The target was a DUF2019 domain-containing protein from Hyphomicrobiales: MTKRTRYQDAATSELVALFETITTEQCDASWCWQASRYNRLFGQMVAICDELKSRAGDQRLALLPLLQSENVQVRLMAAIQLLALAPDQARSALESVVASGYMPQVADARGMLRALDEGTYVSQ

The starting binder was this nanobody, numbered sequentially along its chain: EVQLVESGGGLVQPGGSLRLSCAASGRTSSIANMAWFRQAPGQEREFVAGISLSFGVILYADSVRGRFTNSRDNSKNTLYLQMNSLRAEDTAVYYCAAHNIHFFSSLVRVEKYDYWGQGTLVTVSS

Every structure and outcome here came from computational prediction, not measurement.

## Round 1: F55->W and G56->A

Versus the starting design, the variant with F55->W and G56->A in CDR2 was predicted to be the weaker binder. The binder's F55 had nestled against target M77, I80, D108 and M112, while its G56 shared a backbone hydrogen bond with target V122. The variant could not be placed reliably, so we have no new contacts to compare. Either larger side chain might have crowded the site, and neither was kept.

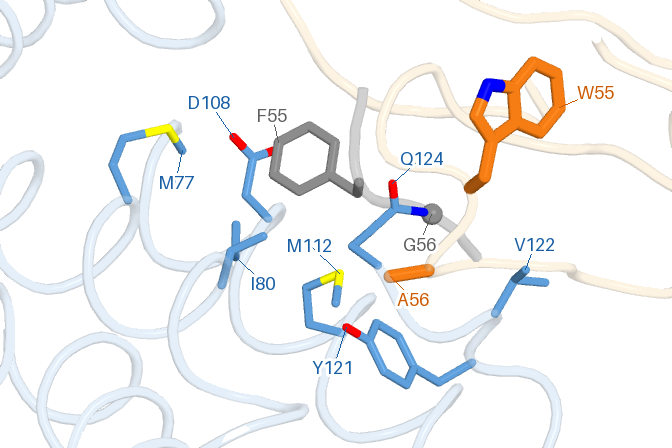
F55->W and G56->A laid onto the earlier pose near target M77, I80, M112 and V122, with old side chains gray, new ones orange and target residues blue. Each close-up shows one of several predicted models, with close polar atoms joined by dashes; the text counts only contacts that most of the models share.

## Round 2: F104->L

The bottom line on F104->L, in CDR3, was improved predicted binding. Like phenylalanine, leucine lay against target D108 and G111 and hydrogen-bonded to D108 through its backbone, but it also reached M112. Nearby, binder F55 met target F42, binder F103 met target P104, and binder Y60 gained a backbone hydrogen bond to target R114, while binder H102 lost touch with target Y38. A smaller, more flexible hydrophobic side chain may have sat better against this helix. We carried L104 forward.

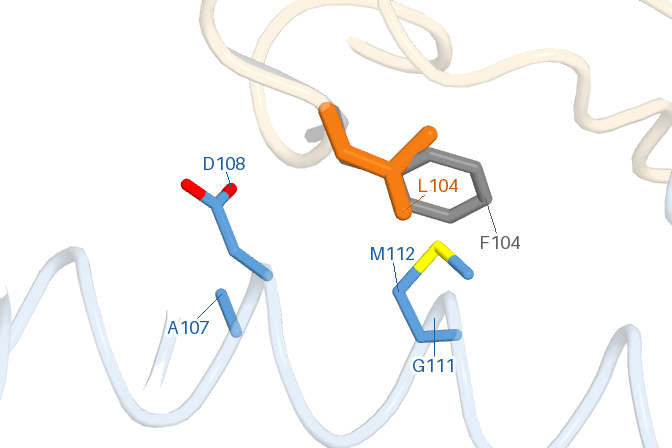
F104->L beside target A107, D108, G111 and M112.

## Round 3: L104->H

Computed binding strength for the L104->H variant was far lower than for the best design so far. Leucine had covered target D108, G111 and M112; with histidine, no trustworthy binding arrangement emerged. A polar ring was plausibly a poor match for the nonpolar surface of glycine and methionine. Leucine stayed.

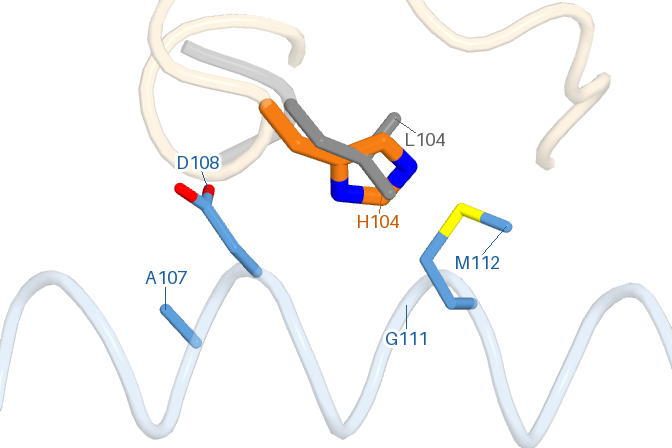
L104->H with target A107, D108, G111 and M112.

## Round 4: I101->L

With I101->L in CDR3, the binder was predicted to hold the target more tightly. Isoleucine had only grazed target N39, and leucine brushed both A35 and N39. Elsewhere, binder F55 picked up contact with target D108. Such light touches explain little, though moving the side chain's branch away from the backbone may have helped the loop settle. L101 was kept.

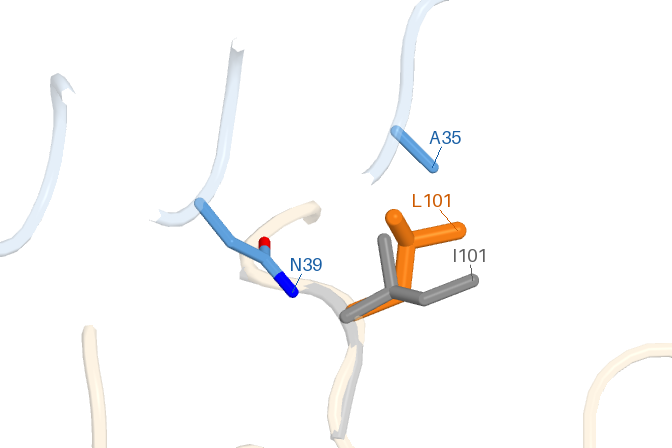
I101->L near target A35 and N39.

## Round 5: G56->Y and H102->N

The variant combining G56->Y in CDR2 with H102->N in CDR3 gained predicted affinity. Tyrosine preserved glycine's backbone bond to target V122 and added a side chain resting on target Y121 and Q124. Asparagine retained histidine's backbone bond to target N39 and its contact with F42, but traded packing against N39 for another hydrogen bond, a natural pairing between amides. Either replacement could have helped, and both went forward.

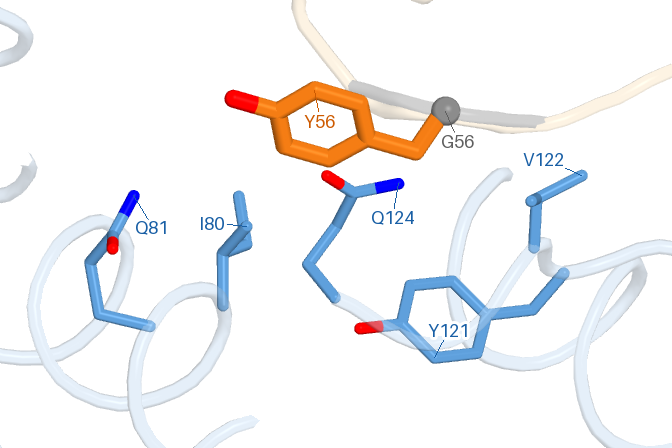
G56->Y among target I80, Q81, Y121, V122 and Q124.

## Round 6: L104->V

After L104->V, the binder showed a large loss in modelled affinity relative to the best design so far. Yet valine touched the same target residues, D108, G111 and M112, and kept the backbone bond. Only the contact between binder F55 and target D108 disappeared, which hardly explains so large a drop. Perhaps valine, shorter and branched next to the backbone, filled the space less well or strained the loop. We stayed with leucine.

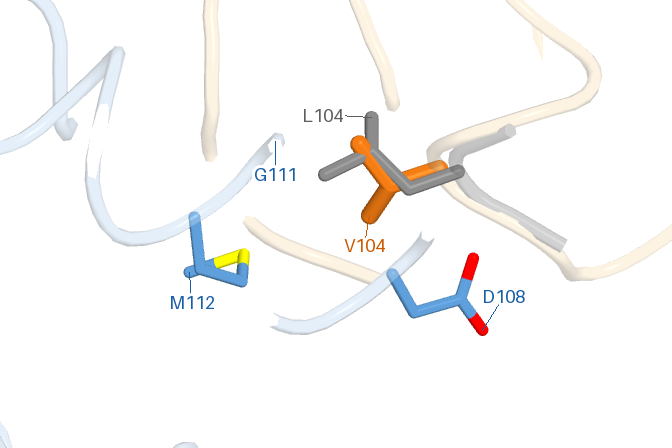
L104->V against target D108, G111 and M112.

## Round 7: I58->F and S106->Y

Versus the best design so far, the variant with I58->F in CDR2 and S106->Y in CDR3 was expected to be the stronger binder. Binder position 58 kept its backbone hydrogen bonds to target T120, and the new ring reached target V122, which isoleucine by then no longer did. Binder position 106 made no lasting target contact before or after. The ring offers the more visible explanation, but the replacements came as a pair and were kept as one.

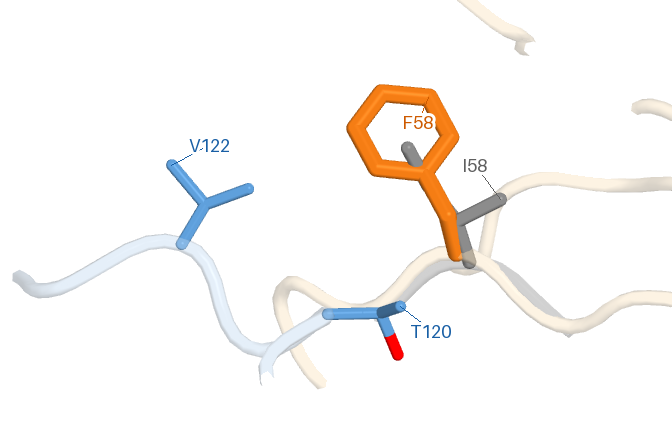
I58->F beside target T120 and V122.

## Round 8: F103->Y

For F103->Y in CDR3, the bottom line was essentially unchanged predicted binding. Both rings lay against target S30, Y38, P104 and D108, and the added hydroxyl found no hydrogen-bond partner on the target. F103 remained.

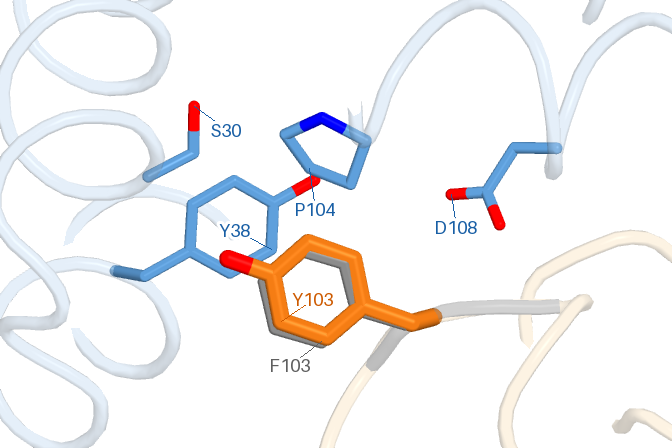
F103->Y among target S30, Y38, P104 and D108.

## Round 9: F55->Y and V57->T

With F55->Y and V57->T in CDR2, computed binding strength was about level with the best design so far. Tyrosine kept most of phenylalanine's contacts, losing target F42 but hydrogen-bonding to D108. Threonine still touched target A115, but exchanged valine's packing against M112 and Y121 for hydrogen bonds to T120. Binder Y56 also bonded to target Q81. The new bonds may only have offset the lost packing and the cost of taking hydroxyls out of water. Neither replacement was kept.

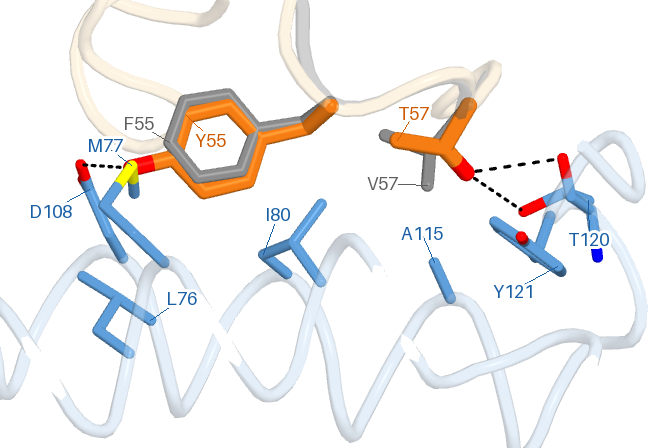
F55->Y and V57->T near target M77, I80, D108, A115, T120 and Y121.

## Round 10: N100->S

With N100->S in CDR3, the binder was predicted to bind about as tightly as before. Both residues used their backbone to hydrogen-bond to target N39, which probably explains why the side chain mattered little. N100 stayed.

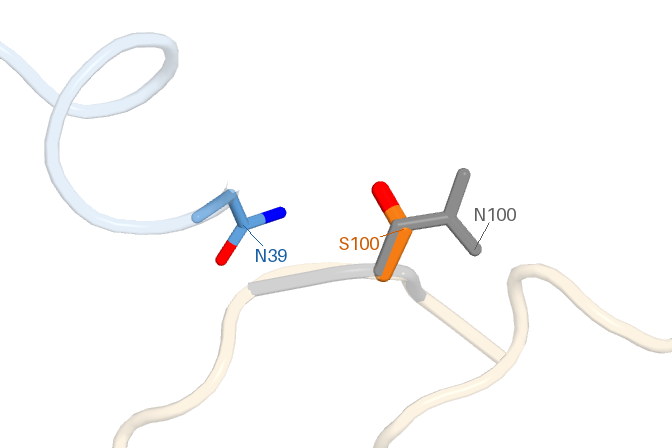
N100->S next to target N39.

## Round 11: Y56->G and F58->I

The variant with Y56->G and F58->I, restoring two original CDR2 residues, lost predicted affinity. The backbone bonds to target V122 and T120 survived. However, binder position 56 gave up its packing against target I80, Y121 and Q124, position 58 let go of target V122, and binder F55 lost target D108. The rings seemed to add something beyond backbone pairing, although this round could not separate their shares. Both rings stayed.

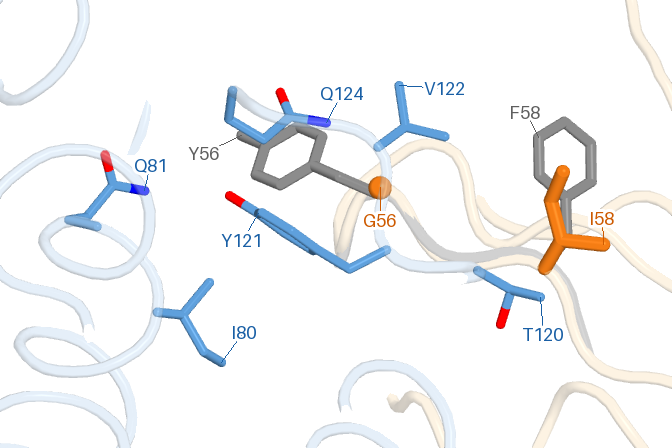
Y56->G and F58->I with target I80, T120, Y121, V122 and Q124.

## Round 12: F58->Y and L59->V

After F58->Y and L59->V in CDR2, the binder showed a modelled gain in affinity over the best design so far. Tyrosine matched phenylalanine's bonds to target T120 and its contact with V122, while valine lost leucine's contact with target A115. These contacts do not account for the gain, and we cannot credit either replacement alone. Both were carried forward.

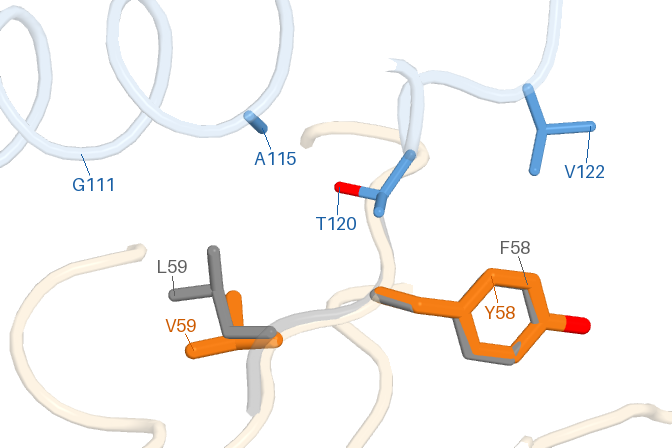
F58->Y and L59->V near target G111, A115, T120 and V122.

## Round 13: F103->Y

Tried again, now against the updated best design so far, F103->Y gave a predicted binder of roughly equal strength. Either ring again touched target S30, Y38, P104 and D108, suggesting that this patch was indifferent to the hydroxyl. We kept phenylalanine.

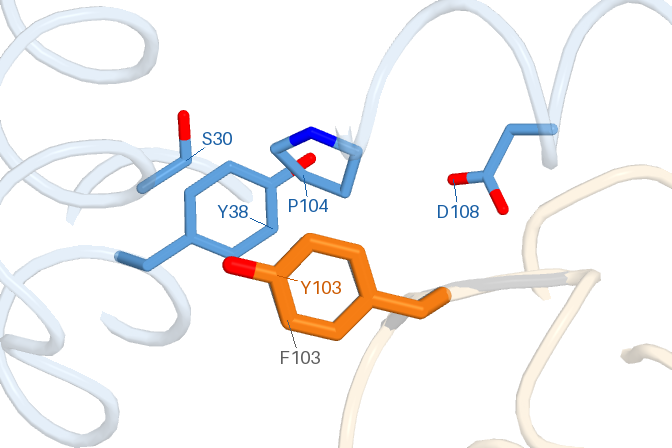
F103->Y beside target S30, Y38, P104 and D108.

## Round 14: Y58->T

The verdict on Y58->T was poorer predicted binding. Threonine maintained the backbone bonds to target T120 but lost the ring's contact with V122, while binder F55 gained contact with target F42. A small polar side chain presumably could not cover the target's nonpolar valine as a ring did. Y58 was retained.

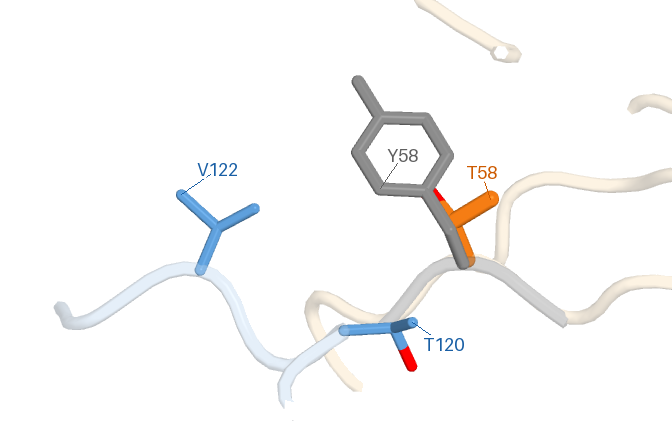
Y58->T with target T120 and V122.

## Round 15: Y56->G

Computed binding strength for Y56->G alone was lower than for the best design so far. Glycine kept the backbone bond to target V122 but had no side chain to lay against I80, Y121 and Q124. Binder F103 also lost target S30. This isolated the value of tyrosine at position 56, probably a matter of its broad packing surface, and Y56 stayed.

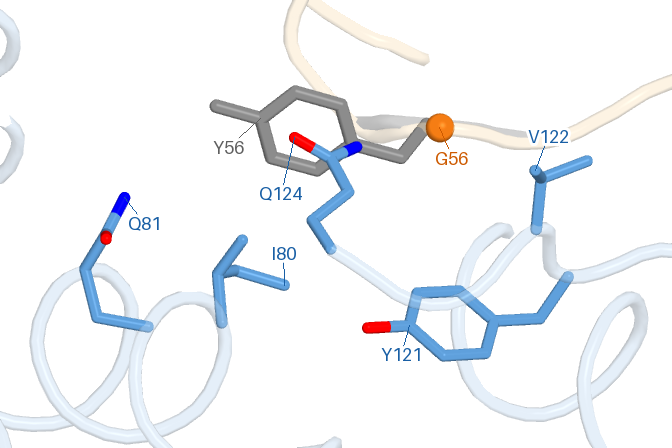
Y56->G among target I80, Q81, Y121, V122 and Q124.

## What the predictions favored

The best design overall came from round 12 and was predicted to bind far better than the start, with a confidently modelled interface. It carried G56->Y, I58->Y, L59->V, I101->L, H102->N, F104->L and S106->Y.

Its sequence was: EVQLVESGGGLVQPGGSLRLSCAASGRTSSIANMAWFRQAPGQEREFVAGISLSFYVYVYADSVRGRFTNSRDNSKNTLYLQMNSLRAEDTAVYYCAAHNLNFLSYLVRVEKYDYWGQGTLVTVSS

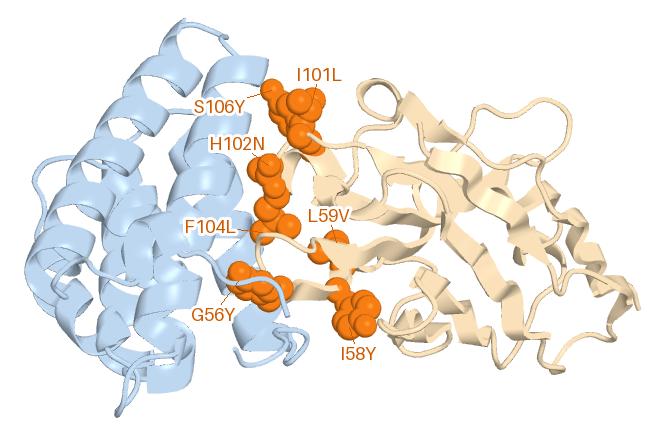
The whole final complex, with the target pale blue, the binder pale orange and side chains that differ from the start as orange spheres.

So what did this target want? In the binder's CDR2, the predictions favored backbone pairing with target T120 and V122, reinforced by aromatic rings at positions 56 and 58. Binder F55 and V57 covered the largely nonpolar patch around target M77, I80, M112 and A115, and making both more polar brought no advantage.

In CDR3, they favored leucine at 104 against target D108, G111 and M112, leucine at 101, and either phenylalanine or tyrosine at 103. Binder positions 100 and 102 hydrogen-bonded to target N39, with asparagine or serine serving at 100. The binder's V59, N102 and Y106 were never tested alone, so their individual worth remained open.

Above all, the predictions argued against histidine or valine at binder position 104. They also disfavored glycine at 56, threonine at 58, and tryptophan at 55 paired with alanine at 56.